A lysine on a loop near the end of the target's chain sits among acidic side chains of the starting antibody Fv. The target is a plasmid stabilization system protein.

Target sequence: MDRYTVNTPQTIFDQIKSIKNYIQDVLLSPDAALKTSQLLLEGIKSLQTFPERGFDADEKVGRQISKQYKTFGIVIANRKYLLFYNINTEDKIVNVTHLLPVKSDYAKLFL

Starting design: VH: EVQLEQSGAELMKPGASVKISCKATGYIIIFHVIEWIKQRPGHSLEWIGEILIVVDLGYYNEKVKGKVTFTADASSNTAYMQLSSLTSEDSAVYYCARDLADYIYWGQGTTLTVSS VL: DIELTQSPATLSVTPGDSVSLSCRASQSDDSEQHWYQQKSHESPRLLIKYAHILGSGIPSRFSGSGSGTDFTLSINSVETEDFGVYFCQQDDSDGATFGGGTKLDIK

Structure prediction before any mutation:
């Protein structure tokens, strides 16, 4: 089974921190905040194996998101988030590109 | 303007199947979660389930397992709910809804009457 | 299975009164609690999300509070447009559950 290096930009980690802080401080749900941040990190880490399992995000968006690689997506964190990434199969690198709440107007990011 | 327009009222016989449509305008439905909700006359709201259209996956209330199927058609920007083996207990108003952050877009409701 | 008990079933008030509606959950976990309003012959409307966050376009006379198993919707100075049925909802990883509703009637 191939093992990939998952390249995650700092902006994604900053986003996870912001999500955790929002749930903790605005929604007043500290246990849910910890659980959610944990599940998000686990979802990203899961791309180390079989990242090709994701759906074709380019097809769903209707255009090629990355100029060089095909973009995939998976649903993580108990149906609440989408994780978009591309795969460099030759170098065994997964590049995480987007973390999106499923109940958001994220389509506008690609129009 | 974002709108969900549902198919019209249905009068069905017991044992039949029906397919209720929920057409979106003002946005692309494939990127969204569509909720389905039942309300019998004089009763509370009942969550039927939701479809995450981007992954084509339905999540169903356990009480309706085997009775309900969610589908979607990206080319017509329409979500569907099919109910099978209809009984009088299926007589209700059915809503589709798009749940976003601090607002929910609701369809107008589809009245289903199951009468022998 | 989570059950939601709303009380009272019916509340009769005069416009200008302030009222509180109760929702009690049978258990508390990582679930999310919300409030909806439904007027006669209309689709429901979101009022409060996550127990205390006002929905978009909802007047500030509505507020929500509570945690764990006990939740309250408050309406400060009821207006004639506020009469209708109010539902609480609890949303968790297994789905959503609605309470039986509280009908707010004119006295």
């Amino acid at each position: 089974m191939d093992r990939y290096t998952v390249n995650t930009p700092q902006t994604i980690f900053d986003q996870i921190k912001s999500i955790k802080n929002y749930i903790q401080d605005v929604l007043l749900s500290p246990d849910a905040a910890l659980k959610t941040s944990q599940l998000l990190l686990e979802g990203i880490k899961s791309l180390q194996t079989f990242p090709e399992r994701g759906f074709d995000a380019d097809e769903k968006v209707g255009r090629q998101i990355s100029k060089q690689y095909k973009t995939f997506g998976i649903v993580i964190a108990n149906r609440k988030y989408l994780l978009f990434y591309n795969i460099n199969t030759e170098d065994k690198i997964v590049n995480v590109t987007h973390l999106l709440p499923v109940k958001s107007d994220y389509a506008k990011l690609f129009l | 303007e974002v709108q969900l327009e549902q198919s019209g009222a249905e009068l069905m016989k017991p044992g039949a199947s029906v397919k209720i449509s929920c057409k979106a305008t003002g946005y692309i439905i494939i990127f969204h979660v569509i909720e389905w909700i039942k309300q019998r006359p004089g009763h509370s709201l009942e969550w039927i389930g939701e479809i995450l259209i981007v992954v084509d996956l339905g999540y169903y209330n356990e009480k309706v397992k085997g009775k309900v199927t969610f589908t979607a058609d990206a080319s017509s920007n329409t979500a569907y709910m099919q109910l099978s083996s209809l009984t009088s207990e299926d007589s209700a108003v059915y809503y589709c809804a798009r749940d976003l952050a601090d607002y929910i877009y609701w369809g107008q409701g589809t009245t289903l009457t199951v009468s022998s | 299975d989570i059950e939601l008990t709303q009380s009272p079933a019916t509340l009769s008030v005069t416009p200008g009164d302030s009222v509180s509606l109760s929702c009690r959950a049978s258990q508390s976990d990582d679930s999310e609690q919300h409030w909806y309003q439904q007027k006669s012959h209309e689709s429901p409307r979101l009022l409060i999300k996550y127990a205390h966050i006002l929905g978009s376009g909802i007047p500030s006379r509505f507020s929500g509070s509570g945690s764990g198993t006990d939740f309250t919707l408050s309406i400060n100075s009821v207006e004639t447009e506020d009469f209708g049925v109010y539902f609480c909802q609890q949303d968790d990883s297994d789905g959503a559950t609605f309470g039986g509703g509280t009908k707010l009637d004119i006295k």

All structures and binding changes here come from a model's predictions, not from measurement. Numbering runs sequentially along each chain. Antibody residues are labelled heavy or light, and all others belong to the target.

## Step 1

Q: Heavy Leu57, in CDR-H2, has no lasting target contact. Is heavy Leu57Lys likely to make the binder stickier?

A: Yes, likely stickier, and it becomes the working design. The lysine makes no lasting contact either, and heavy Val54 loses Lys60 and Leu82, so the contacts do not explain the gain.

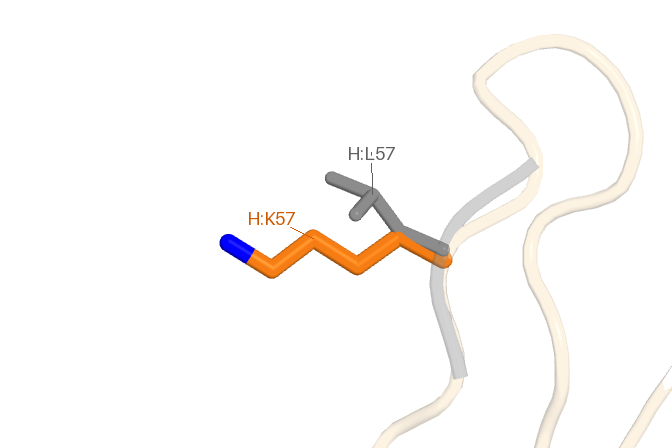
Heavy Leu57Lys has no target residue near enough to draw; close-ups show old side chains gray, new ones orange and target residues blue. These views use one predicted model apiece and draw its polar contacts as dashes; some don't hold up in repeat predictions, and the text doesn't count them.

## Step 2

Q: Light Asp94, in CDR-L3, grazes Arg79. In the model, does light Asp94Thr tighten or loosen the complex?

A: Neither; the modelled complex is about as tight. Threonine loses that faint contact, which probably contributes little.

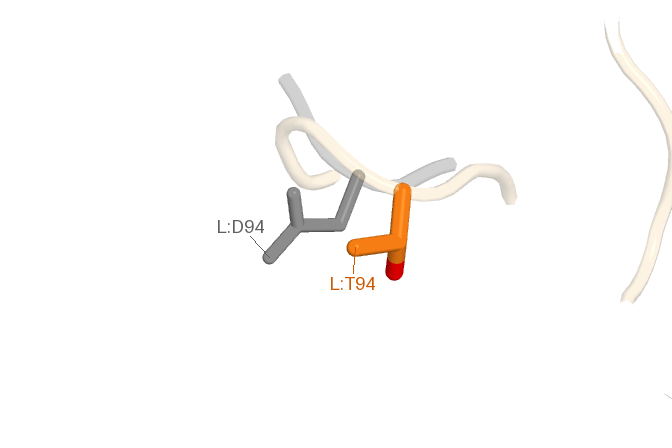
Light Asp94Thr, with no target residue near enough to draw.

## Step 3

Q: Heavy Leu52 touches Val75 and Val102, and heavy Tyr59 lies against Arg79. Light Asp92 has no lasting contact, while light Ser93 meets Asn78 and hydrogen-bonds through backbone to Arg79. Is heavy Leu52Phe + Tyr59Arg + light Asp92Gly + Ser93Asp predicted to outperform the working design?

A: No, it is predicted to underperform. Light Asp93 gains Lys35 and hydrogen-bonds to Asn78, but heavy Phe52 only grazes Arg79, and heavy Arg59 and light Gly92 hold nothing. Lost packing may outweigh the new polar contacts.

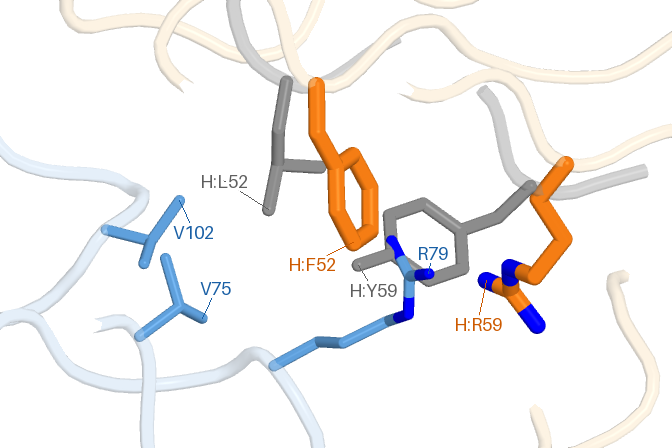
Heavy Leu52Phe + Tyr59Arg with Val75, Arg79 and Val102.

## Step 4

Q: Heavy Ile30 touches Lys60. Light Asp30 meets Ala32 and the like-charged target Asp31, and light Glu32 pairs with Lys80. Is heavy Ile30Leu + light Asp30Glu + Glu32Ile likely to be stickier?

A: No, likely unchanged. Heavy Leu30 keeps Lys60, light Glu30 pairs with Lys35, and light Ile32 loses Lys80. One salt bridge may offset the other.

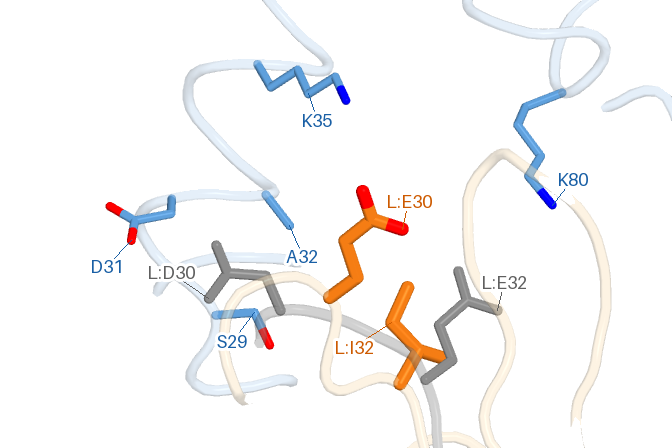
Light Asp30Glu + Glu32Ile with target Asp31, Ala32, Lys35 and Lys80.

## Step 5

Q: Heavy Phe31, in CDR-H1, nestles among Lys60, Val61, Tyr106 and Ala107, with a backbone hydrogen bond to Tyr106. Does heavy Phe31Tyr tighten or loosen the modelled complex?

A: It loosens the modelled complex greatly. Tyrosine keeps everything except Lys60. Its hydroxyl may suit this largely nonpolar pocket poorly, though the contacts hardly explain so large a drop.

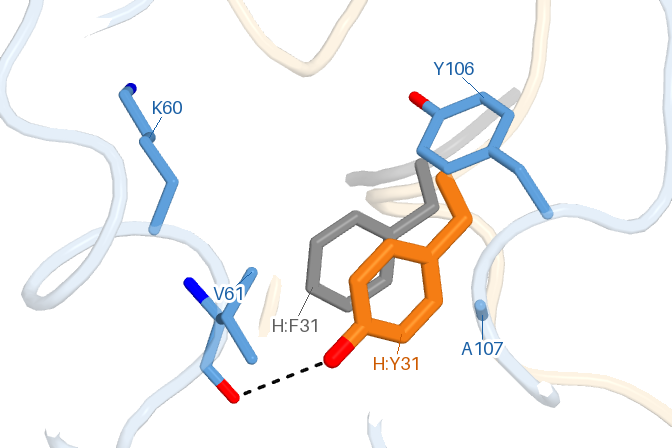
Heavy Phe31Tyr with Lys60, Val61, Tyr106 and Ala107.

## Step 6

Q: In CDR-H3, heavy Leu100 touches Ser104 and heavy Ala101 grazes Lys103. Light Asp30 still adjoins target Asp31 and Ala32, and light Ser93 meets Asn78 and Arg79. Should heavy Leu100Ser + Ala101Leu + light Asp30Leu + Ser93Pro outperform the working design in the model?

A: Yes, it is predicted to bind better and is carried forward. Light Leu30 rests on target Asp31 and Ala32, light Pro93 keeps the backbone bond to Arg79, and both new heavy residues only brush the target. Heavy Glu50 loses Lys103. Relieving charge repulsion may help, but no swap is isolated.

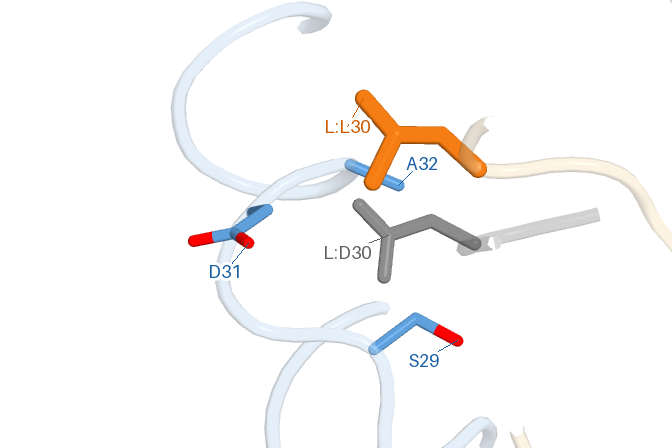
Light Asp30Leu with target Ser29, Asp31 and Ala32.

## Step 7

Q: Light Ser31, in CDR-L1, has no lasting contact. Is light Ser31Pro likely to make the binder stickier?

A: No, likely unchanged. Proline reaches Ile23, Leu27, Ser29 and Ala32, but light Leu30 loses its contacts and light His52 loses Leu28, suggesting an even trade.

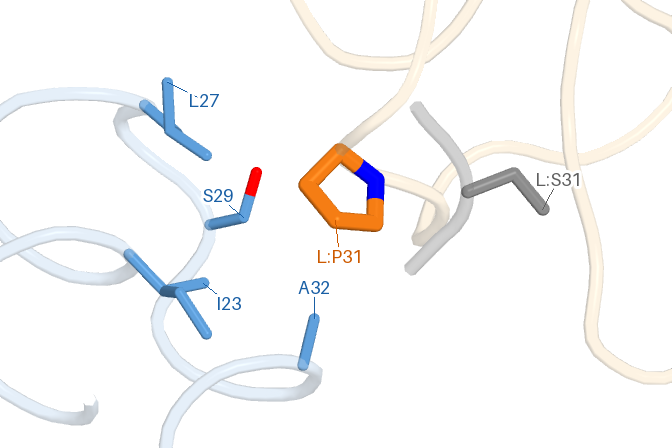
Light Ser31Pro with Ile23, Leu27, Ser29 and Ala32, the old binder laid onto the new pose.

## Step 8

Q: Heavy Phe31 occupies its pocket, heavy Val33 grazes Val102 and Lys103, heavy Tyr59 touches Arg79, and light Tyr50 touches Leu27. Does heavy Phe31Asp + Val33Ile + Tyr59Asp + light Tyr50Ile tighten or loosen the modelled complex?

A: It loosens it greatly, and the model cannot place the antibody reliably. A charge in the nonpolar pocket is a plausible cause, but the other swaps may contribute.

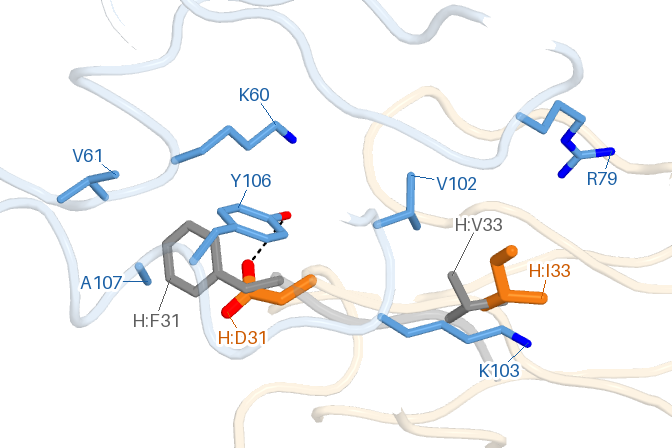
Heavy Phe31Asp + Val33Ile with Val61, Val102, Lys103, Tyr106 and Ala107.

## Step 9

Q: Heavy Phe31 sits against Tyr106 and its neighbours, heavy Glu35 pairs with Lys103, heavy Tyr59 touches Arg79, and heavy Ser100 grazes Lys103. Is heavy Phe31Leu + Glu35His + Tyr59Phe + Ser100Ala predicted to beat the working design?

A: No, it is predicted to bind far worse. Heavy Leu31, Phe59 and Ala100 keep their predecessors' partners, but heavy His35 loses Lys103. The missing salt bridge and a less fully filled pocket could both matter.

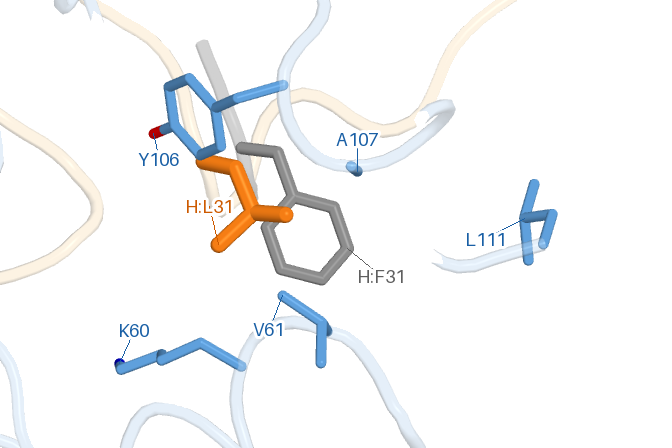
Heavy Phe31Leu with Lys60, Val61, Tyr106, Ala107 and Leu111.

## Step 10

Q: Heavy Phe31 holds the Tyr106 pocket, heavy Glu50 pairs with Arg79, and light Tyr50 and Ile53 touch Leu27. Is heavy Phe31Leu + Glu50Arg + light Tyr50Ala + Ile53Val likely to be stickier?

A: No, likely far less sticky, and no dependable binding arrangement emerges. Arginine would plausibly repel Arg79, while the smaller side chains offer less packing.

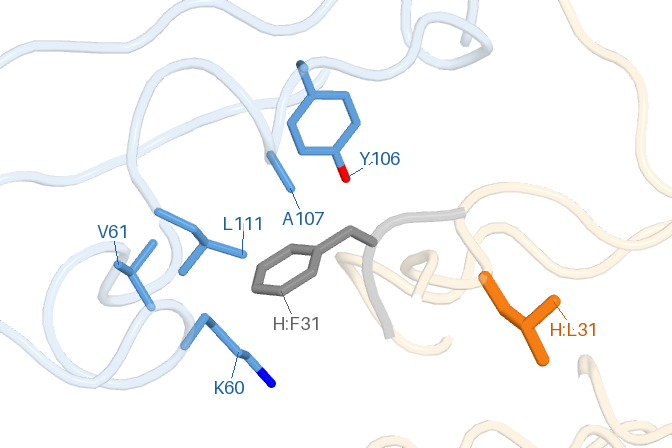
Heavy Phe31Leu, laid onto the earlier design's pose, with Lys60, Val61, Tyr106 and Ala107.

## Step 11

Q: Heavy Ile30 grazes Lys60, heavy Glu35 pairs with Lys103, heavy Glu50 pairs with Arg79, and light Leu30 touches target Asp31 and Ala32. Does heavy Ile30Ser + Glu35Leu + Glu50Asp + light Leu30Ile tighten or loosen the modelled complex?

A: It loosens the modelled complex. Heavy Asp50 keeps Arg79, but heavy Ser30 and Leu35 lose contact, and light Ile30 only brushes Ala32. Light Asp91 picks up Lys103, perhaps too little to offset the losses.

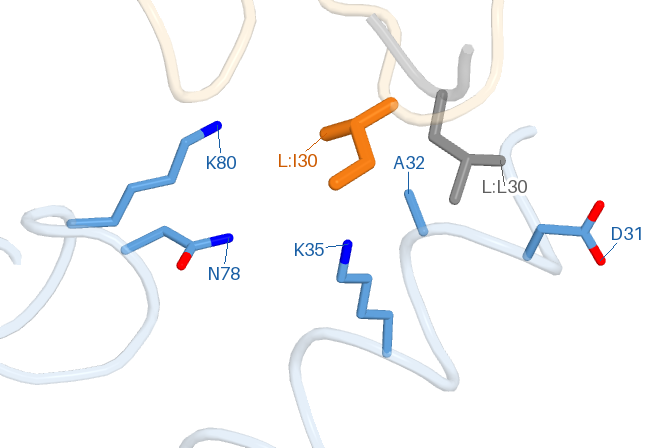
Light Leu30Ile with target Asp31, Ala32 and Lys35.

## Step 12

Q: Heavy Phe31 lies in the Tyr106 pocket, light Leu30 touches target Asp31 and Ala32, and light Tyr50 and Ile53 meet Leu27. Does heavy Phe31Gly + light Leu30Phe + Tyr50Asp + Ile53Phe outperform the working design in the model?

A: No, predicted binding is worse. Glycine keeps only the backbone bond to Tyr106. Light Phe30 touches Ala32, light Asp50 keeps Leu27 and hydrogen-bonds to Tyr22, and light Phe53 meets Tyr22 and Val26. These contacts may partly compensate for the emptied pocket, though light His52 loses its hold.

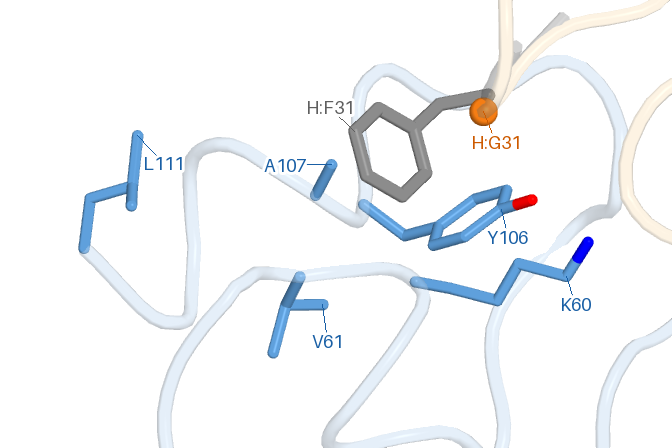
Heavy Phe31Gly with Lys60, Val61, Tyr106 and Ala107.

## Step 13

Q: Heavy Asp99 pairs with Lys103, light Ser31 has no lasting contact, and light Asp94 grazes Arg79. Is heavy Asp99Glu + light Ser31Pro + Asp94Thr likely to be stickier?

A: No, likely unchanged. Glutamate keeps the salt bridge, so either acid seems adequate. Threonine grazes Arg79, and proline again gains contacts around Leu27 as light Leu30 loses its own.

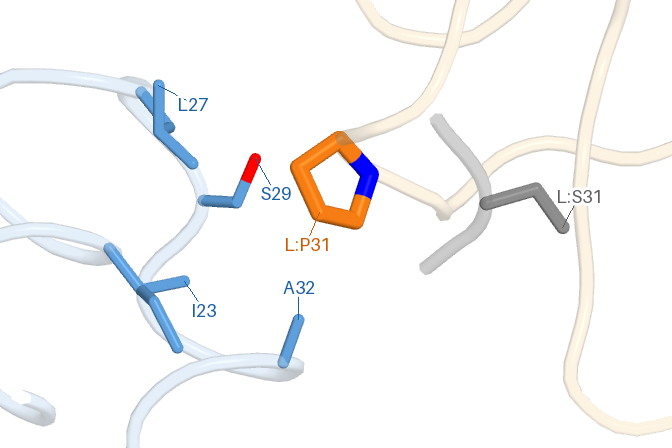
Light Ser31Pro with Leu27, Ser29 and Ala32, the old binder laid onto the new pose.

## Step 14

Q: Heavy Val55, in CDR-H2, touches target Phe55 and Val75. Light Ser31 has no lasting contact, and light Asp94 grazes Arg79. Does heavy Val55Ala + light Ser31Pro + Asp94Thr tighten or loosen the modelled complex?

A: It tightens the modelled complex and becomes the working design. Alanine keeps only target Phe55, proline holds nothing, and threonine grazes Arg79. Heavy Ile28 gains Leu111, heavy Val54 regains Leu82, and light Asp91 pairs with Arg79, though heavy Phe31 loses Lys60. The light swaps were neutral earlier, so the smaller alanine may let the antibody settle better, but it is never tested alone.

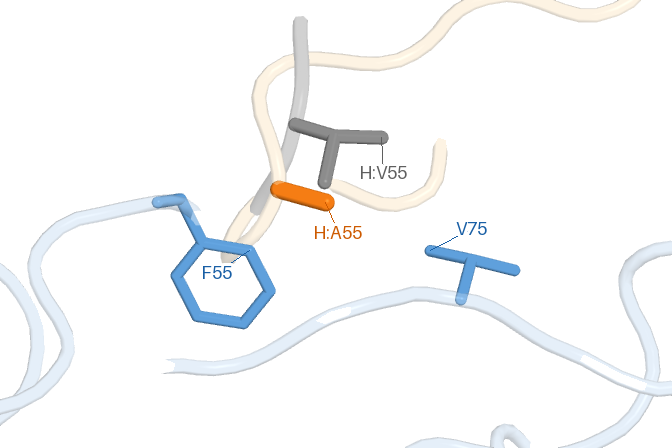
Heavy Val55Ala with target Phe55 and Val75.

## Step 15

Q: Light Glu32 pairs with Lys80. Is light Glu32Asp predicted to outperform the working design?

A: No, predicted binding is on par. Aspartate keeps the salt bridge, so side-chain length appears to matter little here.

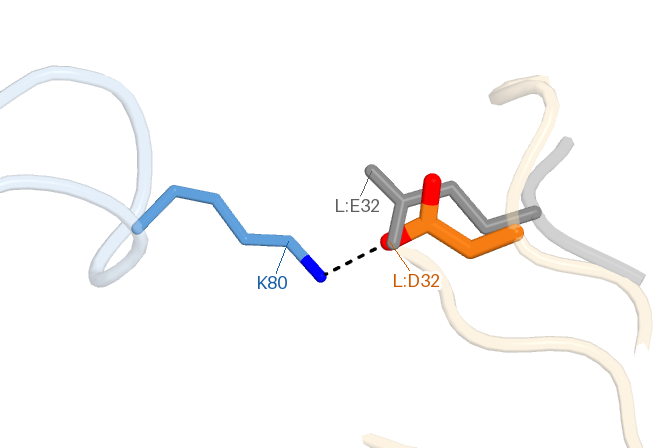
Light Glu32Asp with Lys80.

## Step 16

Q: Heavy Leu52, in CDR-H2, rests on Val75 and Val102. Is heavy Leu52Tyr likely to make the binder stickier?

A: No, likely less sticky. Tyrosine keeps both valines and hydrogen-bonds to the Arg79 backbone, but light Asp91 loses Arg79 and Lys80, and heavy Ile28 loses Leu111. The bulkier ring may shift the fit.

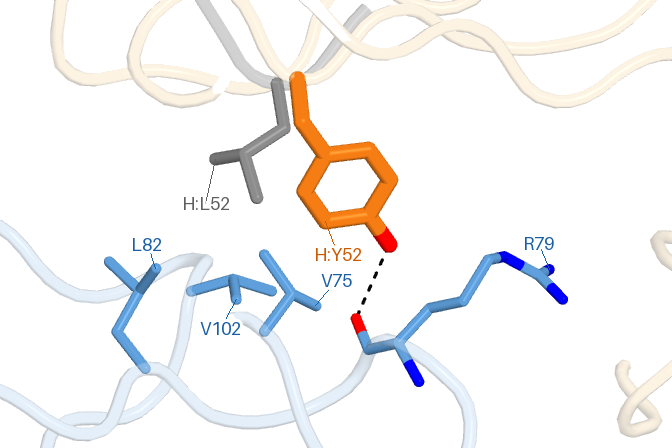
Heavy Leu52Tyr with Val75, Arg79, Leu82 and Val102.

## Step 17

Q: Heavy Leu52 touches Val75 and Val102, heavy Val54 meets target Phe55, Lys60 and Leu82, and heavy Asp99 pairs with Lys103. Does heavy Leu52Tyr + Val54Leu + Asp99Glu tighten or loosen the modelled complex?

A: It loosens the modelled complex. Heavy Leu54 trades Leu82 for Phe84 and Tyr106, and heavy Glu99 keeps Lys103. Tyrosine again reaches Arg79 while light Asp91 loses its salt bridges, so the same ring may be responsible.

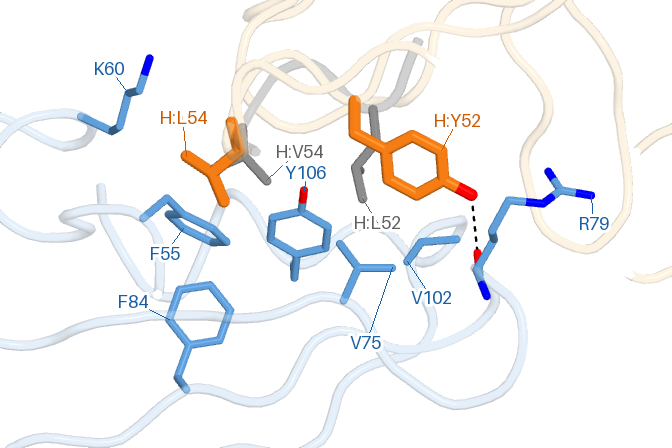
Heavy Val54Leu + Leu52Tyr with target Phe55, Lys60, Val75, Arg79, Phe84 and Tyr106.

## What this target wants

The best design comes from step 14 and is predicted to bind far better than the start. It carries heavy Val55Ala + Leu57Lys + Leu100Ser + Ala101Leu and light Asp30Leu + Ser31Pro + Ser93Pro + Asp94Thr.

Final design: VH: EVQLEQSGAELMKPGASVKISCKATGYIIIFHVIEWIKQRPGHSLEWIGEILIVADKGYYNEKVKGKVTFTADASSNTAYMQLSSLTSEDSAVYYCARDSLDYIYWGQGTTLTVSS VL: DIELTQSPATLSVTPGDSVSLSCRASQSDLPEQHWYQQKSHESPRLLIKYAHILGSGIPSRFSGSGSGTDFTLSINSVETEDFGVYFCQQDDPTGATFGGGTKLDIK

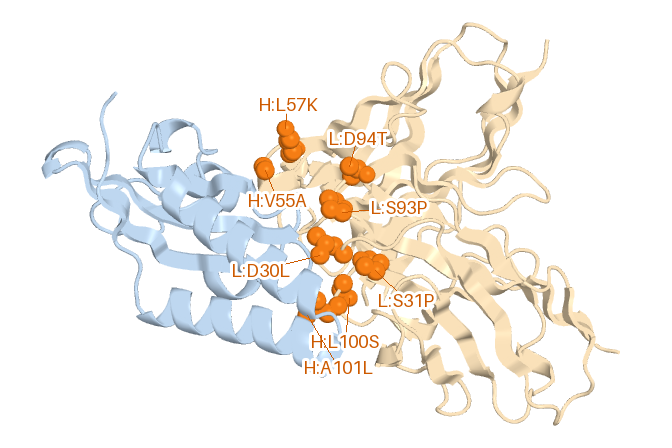
The final complex, with the target pale blue, the binder pale orange and changed side chains as orange spheres.

The predictions favor phenylalanine at heavy 31, against Val61, Tyr106, Ala107 and Leu111. Every variant replacing it fares worse, though only tyrosine is tested alone. They also favor acids facing the basic residues: heavy 35 and 99 for Lys103, heavy 50 for Arg79, light 32 for Lys80, and light 91 for both Arg79 and Lys80. Either acid serves at heavy 99 and light 32.

Modest aliphatic side chains suit heavy 52, 54 and 55, over the patch formed by target Phe55, Val75, Leu82 and Val102. The best design also keeps tyrosines at heavy 59 and light 50, against Arg79 and Leu27, and has leucine at light 30. The predictions argue against aromatic rings at heavy 52 and, less directly, against removing the acid at heavy 35 or putting a positive charge opposite Arg79.